Mutating a minibinder against a Streptomyces TetR/AcrR family regulator

The target was the C-terminal domain-containing protein of a TetR/AcrR family transcriptional regulator: MAQAVASFTRPTASPHAMRYTEWVLHTLAGTGLPPYTKLHIHLTIFAHVQGLAMAEDMETQARQDTGLSAAEWMVRNEPQFDAISASGDYPLLNSRFEHEEFELDLDELFEFGLRRTLDGIAVMIGETSA

The starting binder had 69 residues: MSFEELRSENGPYRRFERMVDNGVRARRLIAEGRLSPEELAEARQIVRHAERLDDSYEQLADLVRGEYP

Here is the predicted structure of the unmutated complex.
Amino acid sequence: MAQAVASFTRPTASPHAMRYTEWVLHTLAGTGLPPYTKLHIHLTIFAHVQGLAMAEDMETQARQDTGLSAAEWMVRNEPQFDAISASGDYPLLNSRFEHEEFELDLDELFEFGLRRTLDGIAVMIGETSA
Amino acid sequence: MSFEELRSENGPYRRFERMVDNGVRARRLIAEGRLSPEELAEARQIVRHAERLDDSYEQLADLVRGEYP
Repeated sequence: MAQAVASFTRPTASPHAMRYTEWVLHTLAGTGLPPYTKLHIHLTIFAHVQGLAMAEDMETQARQDTGLSAAEWMVRNEPQFDAISASGDYPLLNSRFEHEEFELDLDELFEFGLRRTLDGIAVMIGETSA
Repeated sequence: MSFEELRSENGPYRRFERMVDNGVRARRLIAEGRLSPEELAEARQIVRHAERLDDSYEQLADLVRGEYP
């Protein structure tokens, strides 16, 4: 735990990343937020972006490995999913697929998460603007 | 590589540094025009990640400026 905090405080002196972080902190300068909170905002947004990037990279690798899109993979595996659905063990999951066109759109998922994050930050900034 | 270096390389800020630096390097390699088609596709995905990072922080800036919808 202490070394995870230490890795946060021990950057590699990347000039592009230092300039980027300085810009982010400057953008937040007028908010009145504490410096540690500004860094939390910065890294929270980055964590969301990185999560999406990792998911996209994994999908790219899966397409390379299988020759199938995610939709094609689901069709190929439909009999297995049908057997699980018929078990009755997962009624909430089954009811979520009443619209059979459901497919996780990574861009839509990303925009959903970013919107939730920014809305929360806006609330926090509003609470400190007394 | 020591264990301390391993922890540092996997920390959240170091991962941020890598995404930024990889974007800069990928843009340079694309501009140099020497990438194979596979390498070009990989480099363009790296650039897309860096562009999404930029767009996300621009929305943060819009929020602070009172322009966030």

The site was a largely helical surface. Binder helices 2 and 3 covered the target's Y20, H42, F46 and V49, with helix 3 running from its acidic E56 and D107 to its nonpolar L28, I41 and L118. All structures and changes in binding described here were computed, not measured. Each trial was compared with the parent, the best design up to then.

1. Variant R7L/R52I behaved as an improved binder in the prediction and became the parent. L7 gave up a hydrogen bond to target Q3. In helix 3, I52 traded salt bridges with target E56 and D107 for packing on target V49, while still touching target L52 and F110. Isoleucine plausibly suited these nonpolar neighbours, but neither mutation could be credited alone.

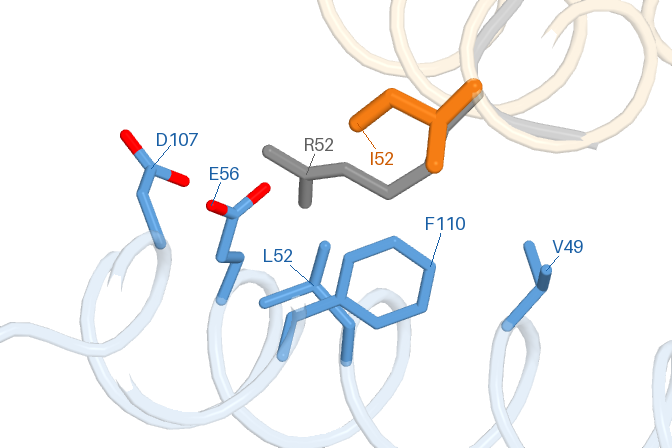
R52I beside target V49, L52, E56, D107 and F110, with the old side chain gray, the new one orange and target residues blue. Dashes in these pictures mark polar contacts in a single prediction; some don't hold up in repeat predictions, and the text doesn't count them.

2. For R15Y/L63F, predicted affinity fell sharply. R15 had packed on target F46 and Q50, whereas Y15 lay against target A53 and D57, suggesting that helix 2 had shifted. F63 kept target A122 but lost L118. Either ring may have fitted poorly.

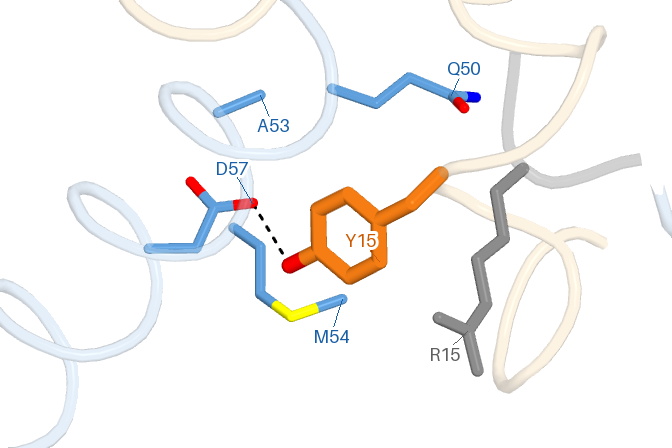
R15Y near target Q50, A53 and D57, with the old binder laid onto the new pose.

3. The D21W/R48F variant was predicted to bind less tightly than the parent. Binder D21 had hydrogen-bonded to target S14, and binder R48 had formed salt bridges with target E56 and D107. Neither aromatic replacement made substantial contact, so polar pairings were apparently lost for nothing in return.

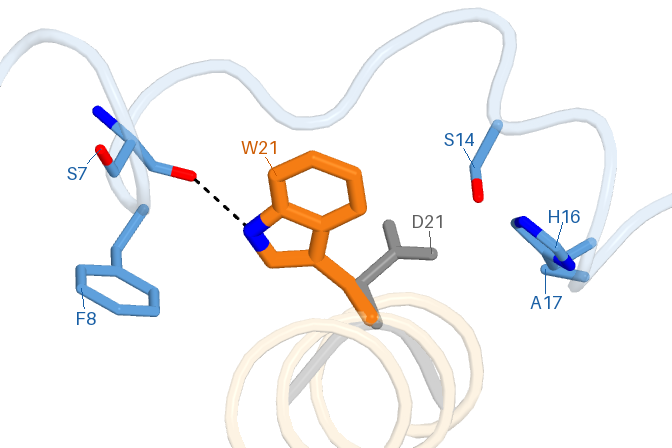
D21W with target S14, H16 and A17.

4. F16Y/Y57A looked likely, on the computed result, to bind far less tightly. Y16 lost phenylalanine's contact with target Y20. Binder Y57 had packed among target Y20, W23, V24, H42 and I45 and hydrogen-bonded to H42; alanine reached only Y20 and W23. Removing that ring probably left a cavity, though its share of the loss was unknown.

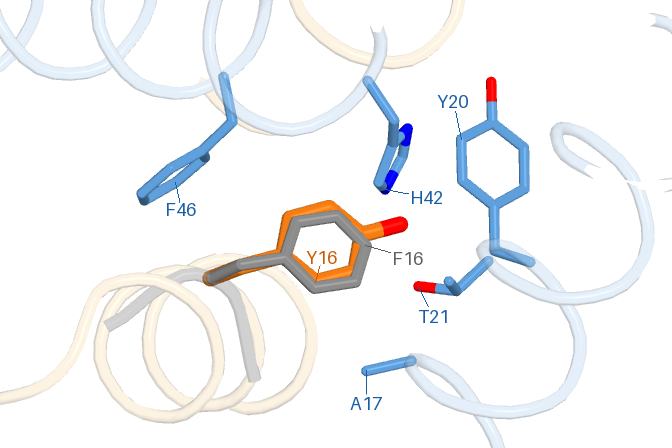
F16Y among target A17, Y20, H42 and F46.

5. The binder was altered by F16S, and its predicted grip loosened. Phenylalanine's packing on target A17, Y20, H42 and F46 gave way to one backbone hydrogen bond with target Q50. This single mutation suggested that the pocket needed a large nonpolar side chain.

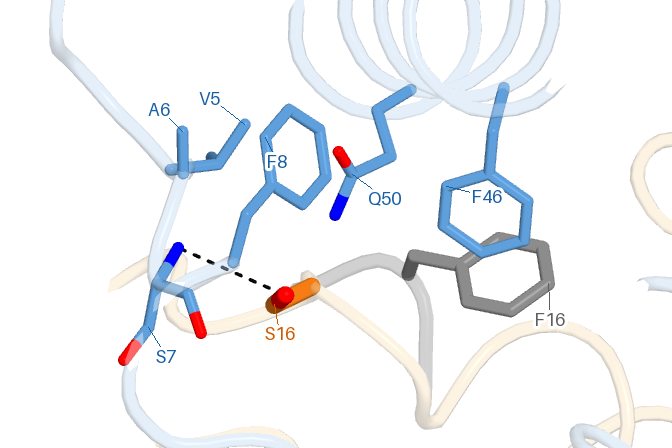
F16S near target F8, F46 and Q50, with the old binder laid onto the new pose.

6. The modelled interaction of F16Y/L60F lost much of the parent's strength. Y16 hydrogen-bonded to the backbone of target A17 but again left Y20. F60 kept leucine's contacts with target L28, I41, I45 and L118 and added I121, while binder Y13 lost hold of target T21. The added hydroxyl or the larger ring may have crowded the interface.

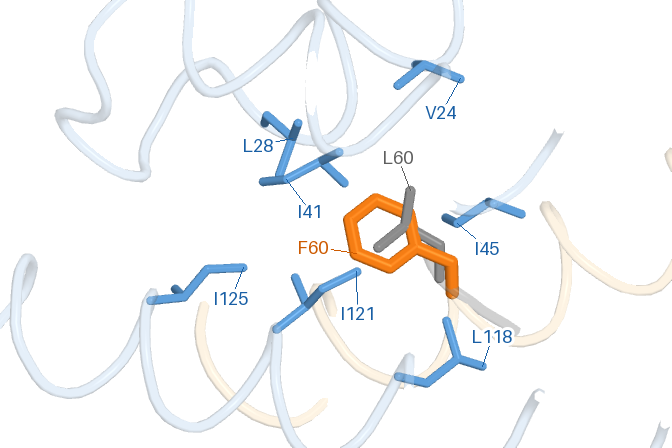
L60F among target L28, I41, I45, L118 and I121.

7. Variant E58R behaved as the parent's equal in the prediction and was not kept. Both side chains only grazed target W23 from helix 3, which probably explained why reversing the charge mattered so little.

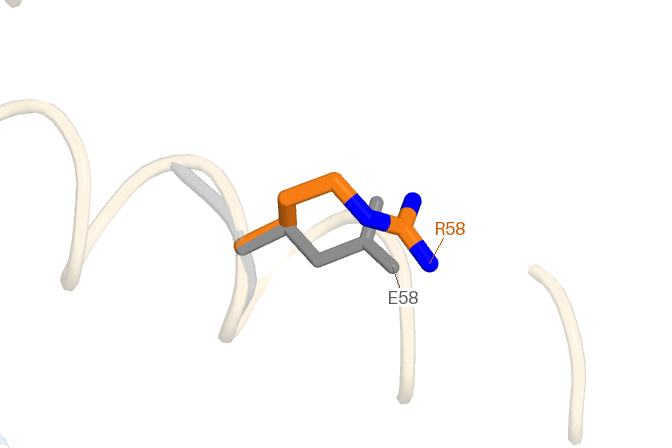
E58R, with no target residue close enough to draw.

8. For V24E/I52R, computed affinity fell. Binder V24 had packed on target H16, which glutamate scarcely reached. R52 recovered its salt bridges with target E56 and D107 but lost target V49 and L52. Both mutations exchanged nonpolar packing for charge, and either could have been responsible.

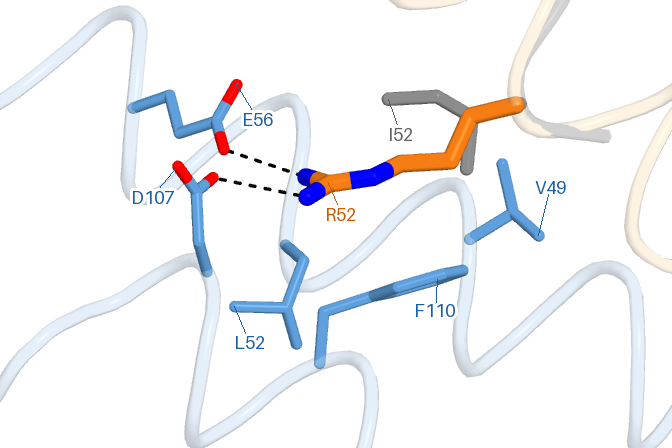
I52R with target V49, L52, E56, D107 and F110.

9. The L53F/Y68N variant was expected to bind less tightly than the parent. F53 still packed on target Y20, F46 and V49, but the backbone hydrogen bond to Y20 disappeared. In the binder's tail, Y68 had packed on target L118 and hydrogen-bonded to D119 and the R115 backbone. The shorter asparagine held none of these, a plausible but unisolated cause.

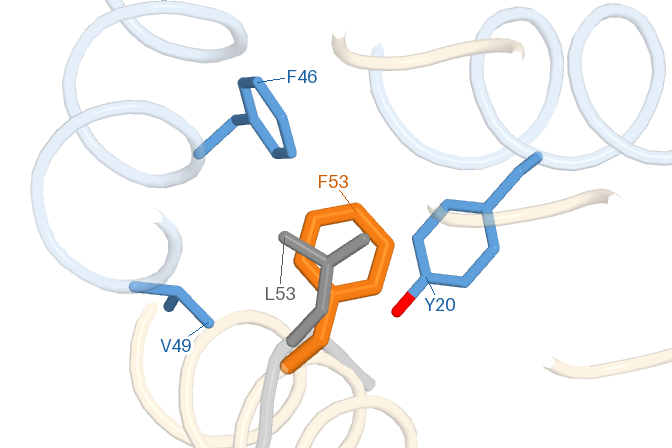
L53F against target Y20, F46 and V49.

10. The calculation suggested that F16Y/R48F would bind far less tightly. Y16 left its pocket for target Q50, A53, M54 and D57, and F48 again forfeited the salt bridges with target E56 and D107. All three variants containing F16Y had fared very poorly, hinting that the pocket disfavoured a hydroxyl, although each carried a second mutation.

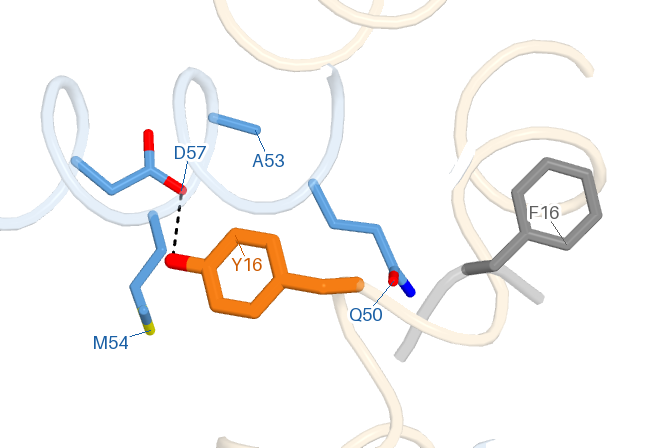
F16Y near target Q50, A53, M54 and D57, with the old binder laid onto the new pose.

11. The mutation R15S loosened the binder's modelled grip. Serine only brushed target F46 and Q50, where arginine had packed, and a new salt bridge from binder R14 to target D57 did not compensate. Arginine's long, flexible chain seemed to fit here in a way that neither serine nor tyrosine reproduced.

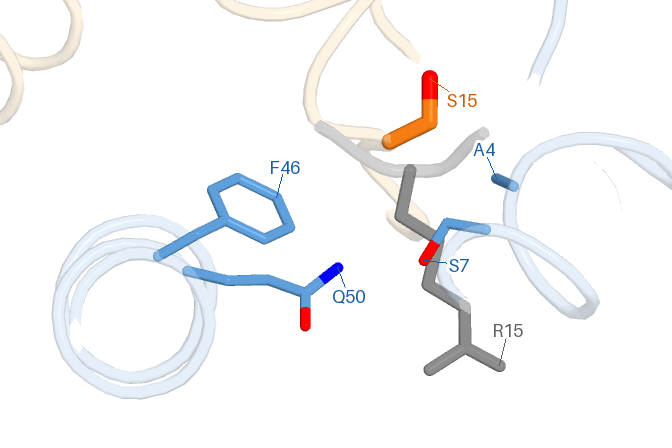
R15S with target S7, F46 and Q50.

12. The predicted interaction of Y13S lost strength against the parent. Tyrosine had both packed on and hydrogen-bonded to target T21; serine kept a hydroxyl but made no lasting contact. Binder R15 and F16 also found new partners, so Y13 may have helped hold helix 2 in position.

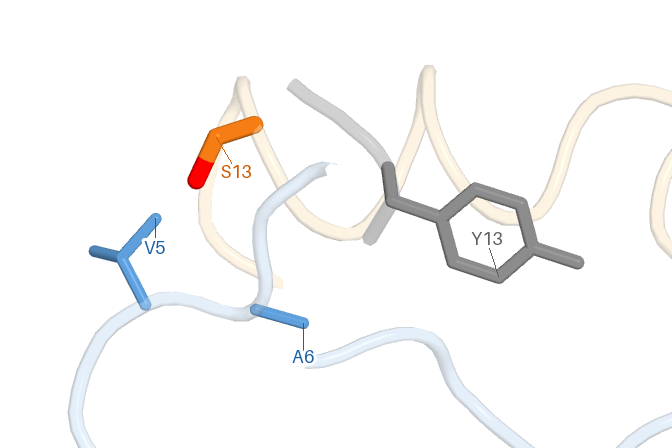
Y13S near target V5 and A6, with the old binder laid onto the new pose.

13. Variant D21S/L60D behaved as a severely compromised binder in the prediction. It could not be placed reliably on the target, so its contacts were unknown. Binder D21 had bonded to target S14, and binder L60 had sat among target L28, I41, I45 and L118. Burying a charge in that nonpolar pocket was the likelier problem, though it was not tested separately.

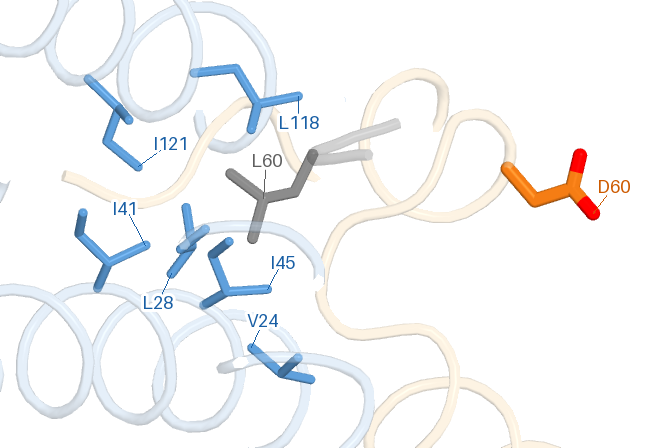
L60D among target L28, I41, I45 and L118, with the variant laid onto the earlier design's pose.

14. For P12S, predicted affinity rose, and this variant became the parent. Proline had packed on target L43, which serine barely reached. However, binder Y13 gained contact with L43, and binder F3 packed on target P35 and L39. Removing the rigid proline from helix 2 may have let its neighbours settle closer.

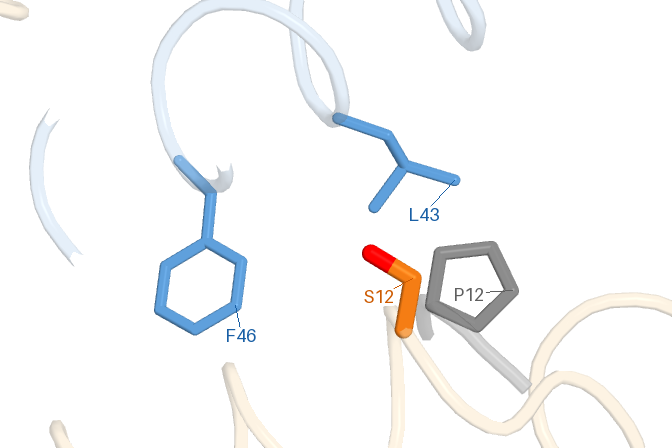
P12S beside target L43 and F46.

15. The R28E variant was predicted to bind about as tightly as the parent and was not kept. Neither side chain at this helix 2 position contacted the target consistently, so the charge reversal presumably had little to act on.

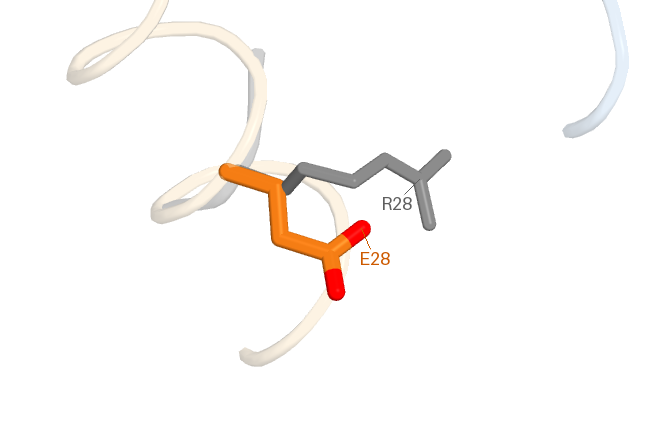
R28E, with no target residue near enough to show.

16. Taken alone, I52R appeared in the model to bind about as tightly as the parent, which was retained. Arginine lost target V49, kept target L52 and F110, and regained salt bridges with target E56 and D107. The two chemistries seemed interchangeable. Although the parent had since changed, this pointed towards V24E in trial 8 and cautioned against crediting R52I for trial 1.

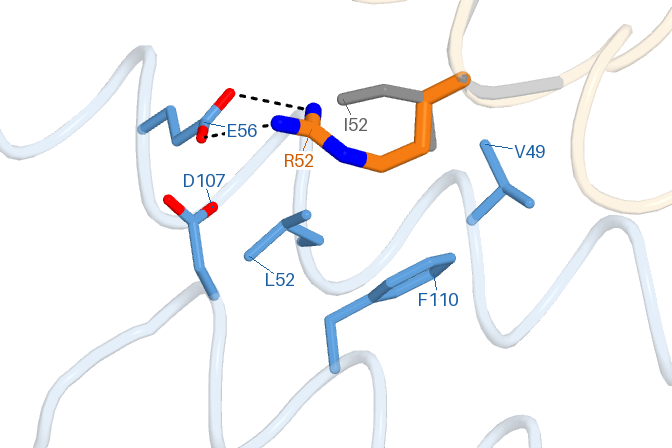
I52R between target V49, L52, F110, E56 and D107.

The best design carried R7L, P12S and R52I, with L7 now packing on target L39, and was predicted to bind far better than the start: MSFEELLSENGSYRRFERMVDNGVRARRLIAEGRLSPEELAEARQIVRHAEILDDSYEQLADLVRGEYP

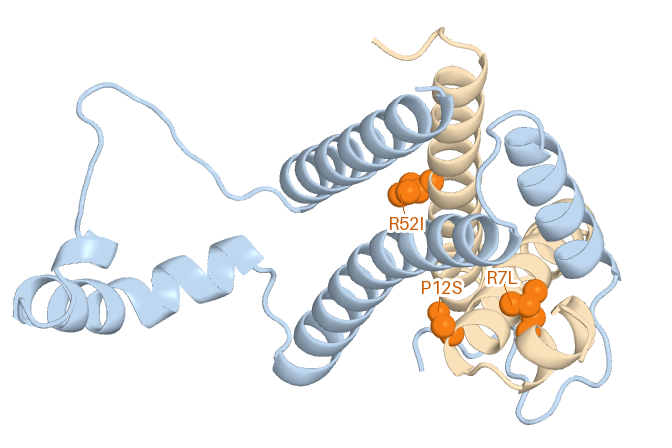
The final complex, with the target pale blue, the binder pale orange and the mutated side chains as orange spheres.

For this target, the predictions favoured a nonpolar core with polar pairings around it. Single mutations supported binder F16 in the target's A17/Y20/H42/F46 pocket, a long arginine at binder position 15 against target F46 and Q50, and binder Y13 reaching target T21. They also favoured serine over proline at binder position 12. Paired mutations suggested, less firmly, keeping the binder's large Y57 at target H42, aliphatic L60 and V24, tyrosine at 68, D21 facing target S14, and positive R48 facing target E56 and D107. Binder position 52 accepted isoleucine or arginine, while 28 and 58 tolerated either charge. The changes to avoid were shrinking the anchoring side chains, putting charge into nonpolar pockets, and replacing well-paired polar residues with aromatic rings.